The chemical problem at this site is how to cover two kinds of surface with one small protein. The target, a PhnB-like domain-containing protein (the sequence may be just one domain of it), presents aromatic and aliphatic side chains on its strands. Beside them run loops rich in glycine, proline and glutamine, where much of the available chemistry is backbone. The binder is a helical minibinder of 74 residues. Every structure and every verdict on binding here comes from computation rather than experiment.

Target sequence: MTKLMTCLWFDDRIDEAIRFYTATFRDSRVVHIVRQGPDSAAFTAVLELAGQQIFLLNGGPQFKFTEATSIMIECDGQEEVDYYWNALTTNGGTESMCGWCKDKFGFSWQVVPKQIYETVLGPDKDGAGRAMQAMMSMGKLIVADLERAYAGN

Starting binder: MPRRTEEERRRMAREAAERLSRFVDAEPEVLEQVLQVEAFAYNLTPDDVEYLLRERGDSPEMREIFRRLLEIVR

Folding the sequences together gives this model.
């Protein structure tokens, strides 16, 4: 069976990234680490984060993350949105718009509540349009505000 | 198309060599992987690797690393 895996190219910080991502994602594990030599820093790692395998590579300084690629965290309600938004942005990360943010390594995430499917992507097209406009003016997404916009309140 | 100056090429080759020096004690398959990665990332040419053999090939370990790197970029 063919499998896909996202590769994240770091300069030299994947030991720190392993600790950060496994602490951030409660359903996580380290699948494999390849080291530069005995008792050395990691060269590559495979993590499982929320059921998805991610490949980390200390490839050197030639490539940088951009906003063009991101991983979406699909959250179960506002409490999870608040948790991931805070975890990703407060210790060297960067807030952005529409649920987008960067972590401290400069990698982009989207922190999105499942309620987006009932509001921004909802069946009432006027409500969906209002929710979309509300979302475009947000940084961290607020479920209550999306629901209020959708309903016309 | 702009060309890198010889000094820019040599600086990047030296940077690659410094990164490769961290792998002198790596398992053979790990060393092969990093050689492929760094040859790609720095766009190394045979001339870059011949330069490294002259300037950074002081130890048997580093000379062997550069010889293997030369095989990759040829």
């Amino acid at each position: 069976m063919t499998k896909l895996m996202t590769c994240l190219w770091f300069d030299d910080r994947i030991d720190e990234a392993i600790r950060f991502y496994t602490a951030t994602f409660r359903d996580s594990r380290v699948v494999h680490i390849v080291r530069q030599g005995p008792d050395s820093a990691a060269f590559t790692a495979v993590l499982e984060l929320a059921g998805q395998q991610i490949f980390l590579l200390n490839g050197g300084p030639q490539f940088k993350f951009t906003e063009a690629t991101s991983i979406m965290i699909e959250c179960d309600g506002q409490e999870e949105v608040d948790y991931y938004w805070n975890a990703l942005t407060t210790n060297g990360g960067t807030e952005s718009m529409c649920g987008w943010c960067k972590d401290k390594f400069g990698f982009s995430w989207q922190v999105v509540p499942k309620q987006i499917y009932e509001t921004v992507l909802g069946p009432d097209k006027d409500g969906a349009g209002r929710a979309m406009q509300a979302m475009m003016s947000m940084g961290k997404l607020i479920v209550a505000d999306l629901e209020r916009a959708y309903a016309g309140n | 198309m702009p060309r890198r100056t010889e000094e820019e090429r040599r600086r990047m080759a030296r940077e690659a060599a410094e990164r490769l020096s961290r792998f002198v004690d790596a398992e053979p398959e790990v060393l092969e992987q990093v050689l492929q990665v760094e040859a790609f990332a720095y766009n190394l040419t045979p001339d870059d690797v011949e330069y490294l053999l002259r300037e950074r090939g002081d130890s048997p370990e580093m000379r062997e690393i550069f010889r293997r790197l030369l095989e990759i970029v040829r």

Each mutant is made from, and compared with, the best design so far, which I call the reference. All changes are in the binder.

## Mutant 1: both helices and a loop

Scoring R22K/V34A/G57A suggests better binding to the target. The starting design has no reliable placement, whereas this mutant settles with its Lys22 against target Gln36 and its Ala34 against target Phe43. Binder Ala57 makes no lasting contact. The smaller side chain at 34 may let helix 2 approach the ring, but the three changes cannot be separated. This becomes the reference.

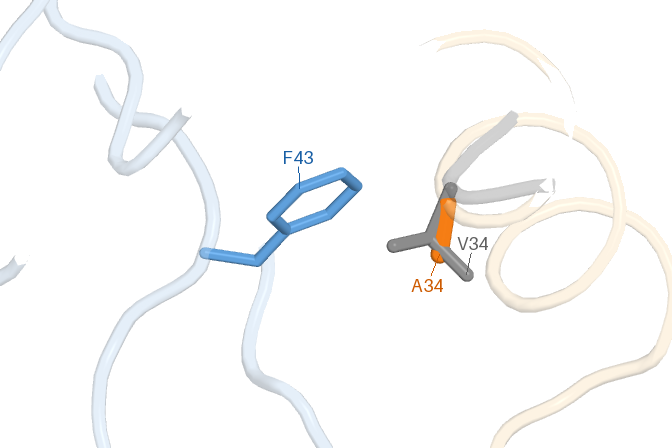
V34A beside target Phe43, with the old side chain gray, the new one orange and the target blue. Only one of the repeated predictions is pictured each time, with dashes for its possible hydrogen bonds; some don't hold up in repeat predictions, and the text doesn't count them.

## Mutant 2: three aromatics

What F23K/F40W/Y42Q does to predicted binding is weaken it greatly. In the reference, binder Phe23 lies against target Gln36 and Phe43, Phe40 against target Trp9 and Phe63, and Tyr42 against target Gln62. The mutant has no dependable pose. Trading two rings for polar chains while enlarging the third plausibly spoils that fit, and the reference stands.

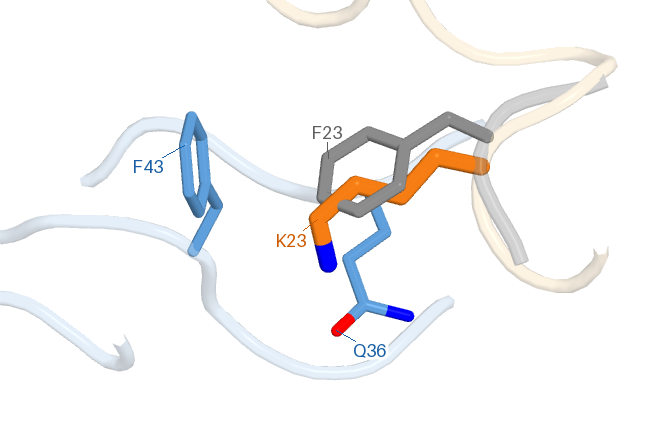
F23K laid onto the earlier design's pose, with target Gln36 and Phe43.

## Mutant 3: along helix 1

It seems that M12Y/E15L/R19L, placed in the reference, is inconsequential for modelled binding. Binder position 12 grazes target Gln62 either way, and Leu15 gives up faint contacts with target Pro61 and Gln62. Leu19 still rests on target Gly60 but lacks the arginine's hydrogen bond to the target's Asn58 backbone. Perhaps nonpolar contact offsets that loss. The changes are not kept.

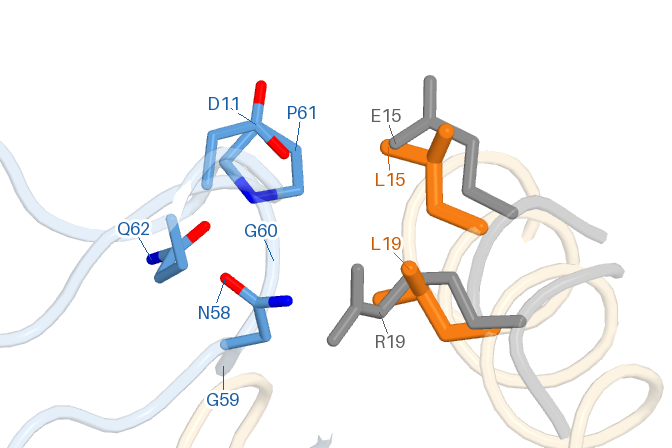
R19L and E15L with target Asp11 and the stretch from Asn58 to Gln62.

## Mutant 4: positions 4 and 40

R4Y/F40W, when placed in the reference, shifts predicted binding unfavorably. Binder Arg4 only brushes target Gln62, while Phe40 sits against target Trp9 and Phe63. The mutant cannot be placed with confidence and is dropped. Both mutants carrying Trp40 lose their pose, so I suspect the indole is too bulky, though it is never tested alone.

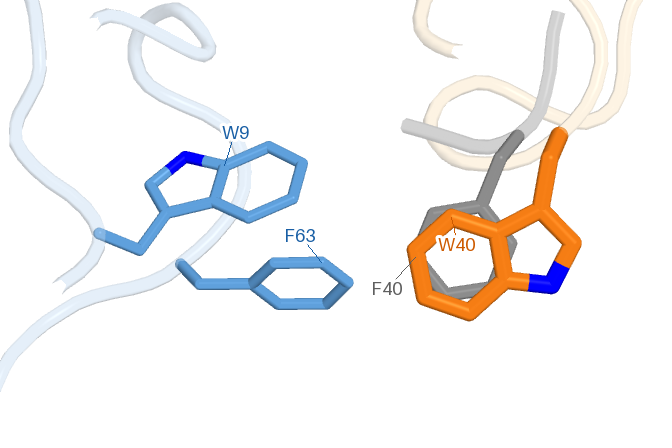
F40W with target Trp9 and Phe63.

## Mutant 5: neighbors on helix 2

Due to Q33K/A34Q, the computed interaction is severely undermined. Binder Gln33 and Ala34 both lean on target Phe43 in the reference, and no convincing pose survives their replacement. A charge and a longer polar side chain may be hard to accommodate beside that ring. The reference is unchanged.

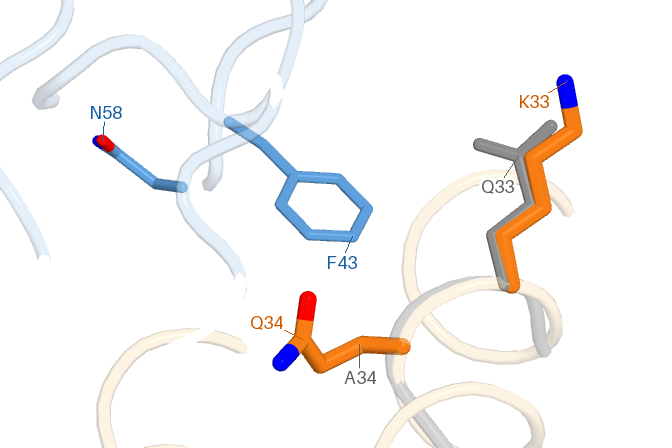
Q33K and A34Q laid onto the earlier design's pose, with target Phe43 and Asn58.

## Mutant 6: facing the glycine loop

Scoring R19Y/E38Q suggests much better binding. Binder Tyr19 preserves the arginine's hydrogen bond to the backbone of target Asn58, and extends its packing from Gly60 alone to the target's Asn58, Gly59 and Gly60. Where binder Glu38 merely grazes target Gly59, Gln38 hydrogen-bonds to its backbone.

Both make chemical sense: glycines leave room for a ring to lie on the main chain, and an amide can donate a hydrogen bond where a carboxylate cannot. Either or both may explain the gain, which comes despite binder Ala34 leaving target Phe43. This is the new reference.

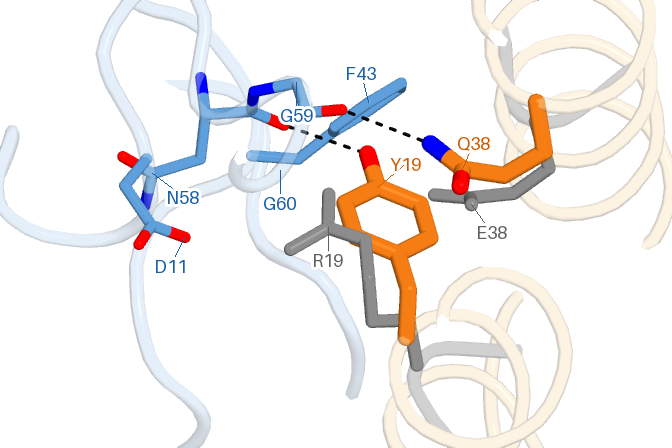
R19Y and E38Q with target Asp11, Phe43, Asn58, Gly59 and Gly60.

## Mutant 7: a charge swap

What E6R/R10E does to predicted binding is strengthen it. Neither helix 1 position holds a steady target contact before or after. Elsewhere, binder Glu15 now rests on target Pro61, and binder Val37 on target Phe43. The swap may act through the helix or through longer-range electrostatics, but the contacts do not show how. The mutant becomes the reference.

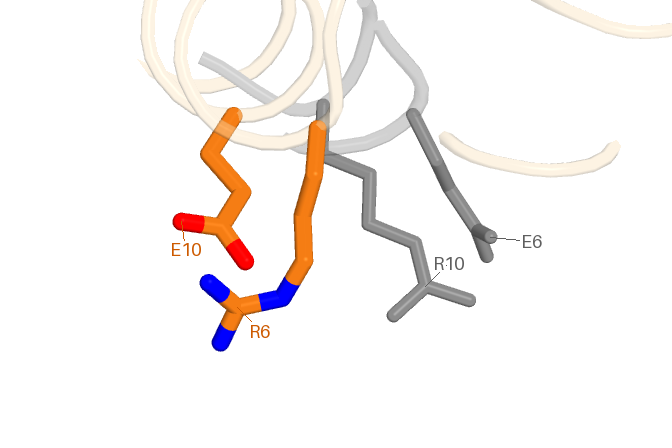
E6R and R10E, with no target residue near enough to draw.

## Mutant 8: positions 23 and 33

It seems that F23V/Q33E is strongly unfavorable to modelled binding. Binder Val23 retains target Gln36 but no longer reaches target Phe43, and Glu33 puts a carboxylate against that ring in place of an amide.

The binder appears to shift. Its Ala26 and Glu27 pick up contacts along target Gln36 and Gly37, including a main-chain hydrogen bond, while its Lys22, Val30 and Val37 lose target Gln36, Val34 and Phe43, respectively. The new loop contacts apparently cannot replace the hydrophobic cover, and the mutant is discarded.

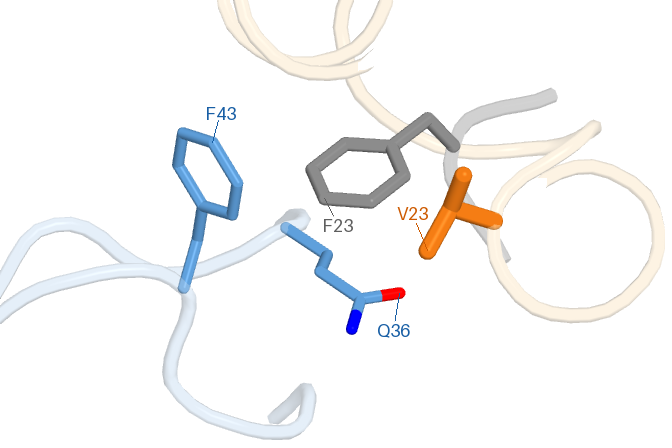
F23V with target Gln36 and Phe43.

## Mutant 9: a loop and helix 4

A57G/I72V, when placed in the reference, leaves predicted binding about where it was. Neither binder position engages the target in either form. Since this undoes G57A, that change probably contributes little at this stage. The reference keeps Ala57 and Ile72.

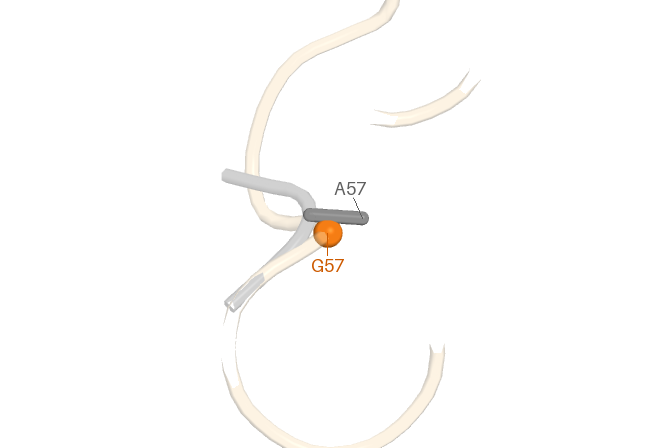
A57G, with no target residue close enough to show.

## Mutant 10: two charges on helix 1

Due to E15M/K22L, the modelled interaction is undermined. The partners stay the same, with binder position 15 on target Pro61 and position 22 on target Gln36, so contacts alone do not explain it. Lysine may suit the polar surroundings, which include target Asp12, better than leucine does. Neither change is carried forward.

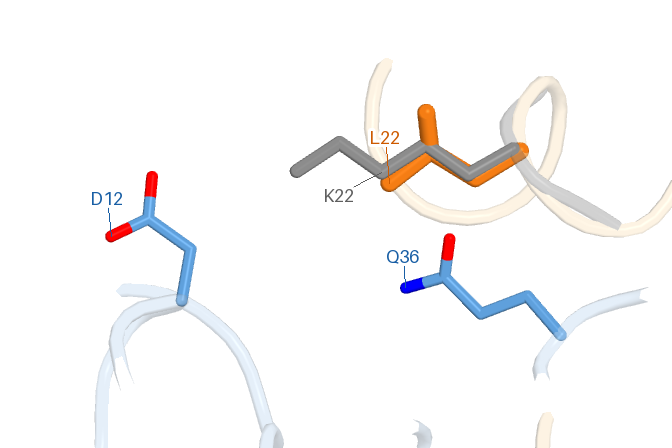
K22L with target Asp12 and Gln36.

## Mutant 11: positions 25 and 42

Scoring D25Y/Y42S suggests poorer binding. Binder position 25 skims target Gly37 and Pro38 as either residue. Ser42 hydrogen-bonds to target Gln62 instead of lying against it as the tyrosine does. Meanwhile binder Tyr19 stops packing against target Asn58, and binder Gln38 loses its bond to target Gly59. The ring at 42 may help hold the binder in register with this loop. The reference stays.

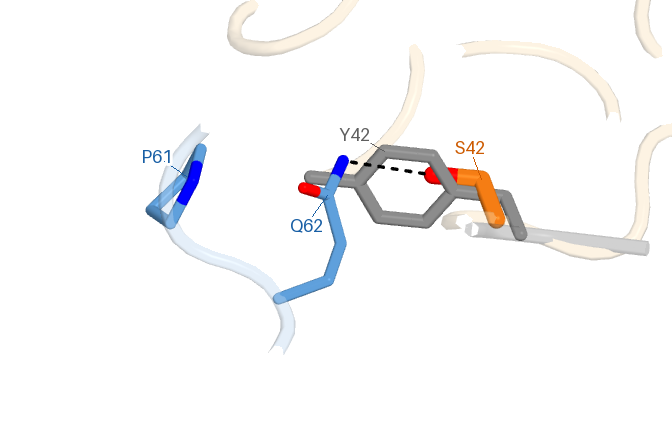
Y42S with target Pro61 and Gln62.

## Mutant 12: helix 1 and the following loop

What K22R/A26V does to predicted binding is weaken it sharply. Binder Lys22 rests on target Gln36, whereas Arg22 only brushes it and the target's Asp11 and Asp12. Val26 presses on Gln36, which the alanine just skims, and binder Val30 and Val37 lose target Val34 and Phe43, respectively. Added bulk here may lever helix 2 away from the strands. The mutant is set aside.

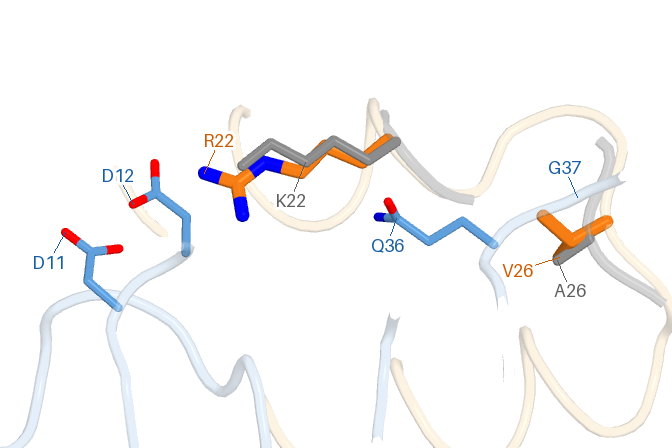
K22R and A26V with target Asp11, Asp12, Gln36 and Gly37.

## Mutant 13: larger side chains on helix 2

It seems that Q33F/A41V, placed in the reference, is very unfavorable to computed binding. Binder Phe33 keeps the contact with target Phe43, and Val41 adds target Phe63 to the alanine's partners, Trp9 and Gln62. However, binder Tyr19 and Val37 lose their packing on target Asn58 and Phe43, respectively, and binder Gln38 loses its backbone hydrogen bond. The larger residues may act as wedges. Neither is kept.

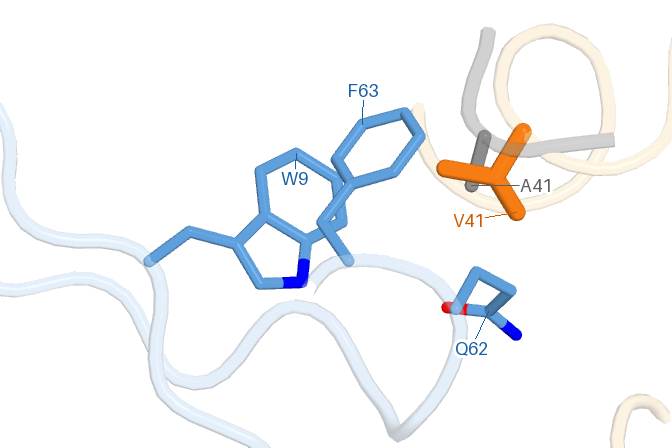
A41V with target Trp9, Gln62 and Phe63.

## Mutant 14: positions 11 and 24

R11E/V24I, when placed in the reference, leaves expected binding essentially where it was. Neither binder position has a persistent target contact before or after, which is consistent with tolerating even a charge reversal. The reference remains.

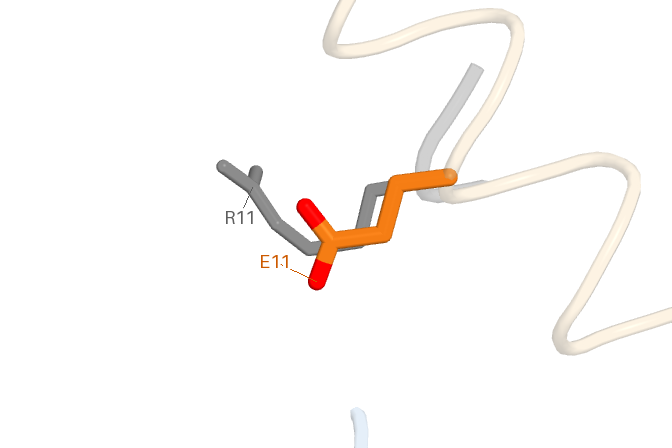
R11E, with no target residue within drawing range.

## Mutant 15: positions 1 and 38

Due to M1R/Q38G, the predicted interaction is badly undermined. Binder position 1 has no stable partner as either residue. Gly38 has no side chain to reach the backbone of target Gly59, and binder Tyr19 also loses its packing on target Asn58. That makes position 38 the likelier cause. The mutant is dropped.

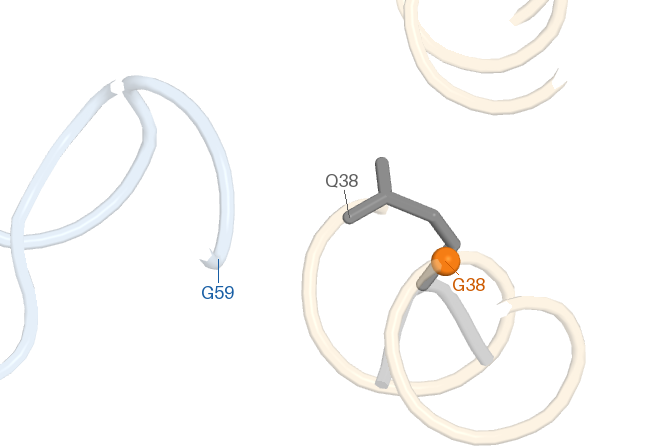
Q38G with target Gly59.

## Mutant 16: positions 15, 30 and 38

Scoring E15M/V30N/Q38S suggests far poorer binding. In the reference, binder Glu15 meets target Pro61, Val30 covers target Val34 and Phe43, and Gln38 bonds to target Gly59. The mutant has no trustworthy pose. Asparagine is probably a poor match for the nonpolar patch, and serine may be too short to reach the loop. The reference holds.

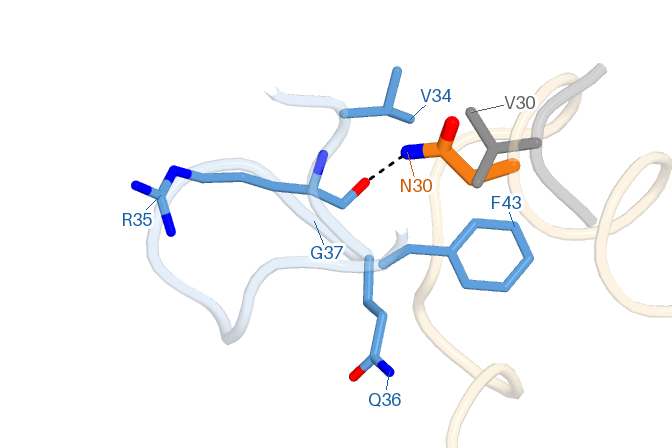
V30N with target Val34, Arg35, Gln36, Gly37 and Phe43.

## Mutant 17: positions 25, 33 and 59

What D25N/Q33M/S59T does to predicted binding is leave it much as it is. Binder Asn25 still grazes target Gly37 and Pro38, and binder position 59 remains unengaged. Met33 keeps target Phe43 and adds target Thr44, while binder Val37 loses Phe43, perhaps an even trade. A flexible, uncharged chain appears acceptable at 33, but the changes are not adopted.

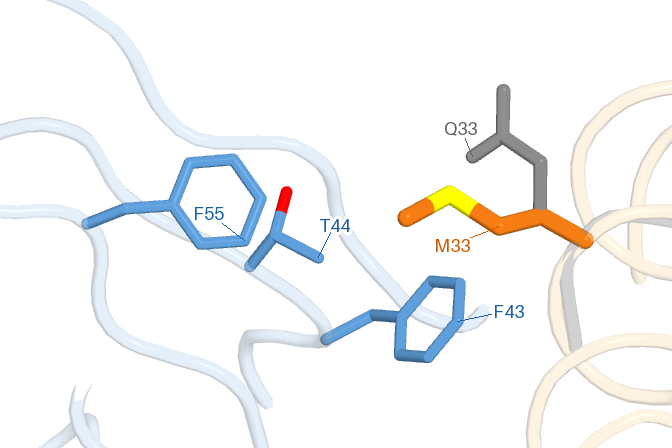
Q33M with target Phe43, Thr44 and Phe55.

## The resulting design

The best design is mutant 7, which carries E6R/R10E/R19Y/R22K/V34A/E38Q/G57A. It has a confidently modelled interface and is predicted to bind far better than the start.

Final binder: MPRRTREERERMAREAAEYLSKFVDAEPEVLEQALQVQAFAYNLTPDDVEYLLRERADSPEMREIFRRLLEIVR

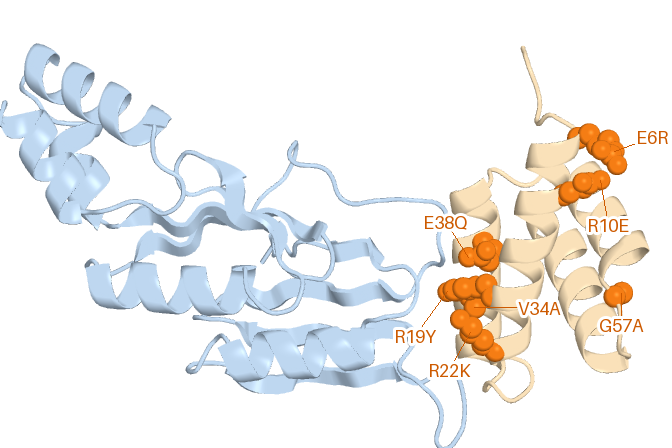
The whole final complex, with the target pale blue, the binder pale orange and side chains that differ from the start as orange spheres.

## What this target wants

Over the strands, the predictions favor closely fitted hydrophobic cover. Binder Phe23, Val30 and Val37 gather around target Phe43, joined by an uncharged, flexible glutamine or methionine at 33. Binder Val37, Phe40 and a small Ala41 cover target Trp9, with Phe40 also reaching target Phe63.

Along the loops, they favor rings and neutral hydrogen-bonding groups. Binder Tyr19 and Gln38 engage the backbone of target Asn58 and Gly59, and binder Tyr42 lies on target Gln62. At the margins, binder Lys22 rests on target Gln36 and binder Glu15 on target Pro61.

Because the changes come in groups, the cautions are inferences. The predictions argue against removing the binder's rings at 23 or 42, shortening Gln38, making 30 polar or 33 charged, and adding bulk at 26, 34, 40 or 41. They favor keeping the aromatic patch and the glycine loop engaged together over gaining a local contact at the expense of either.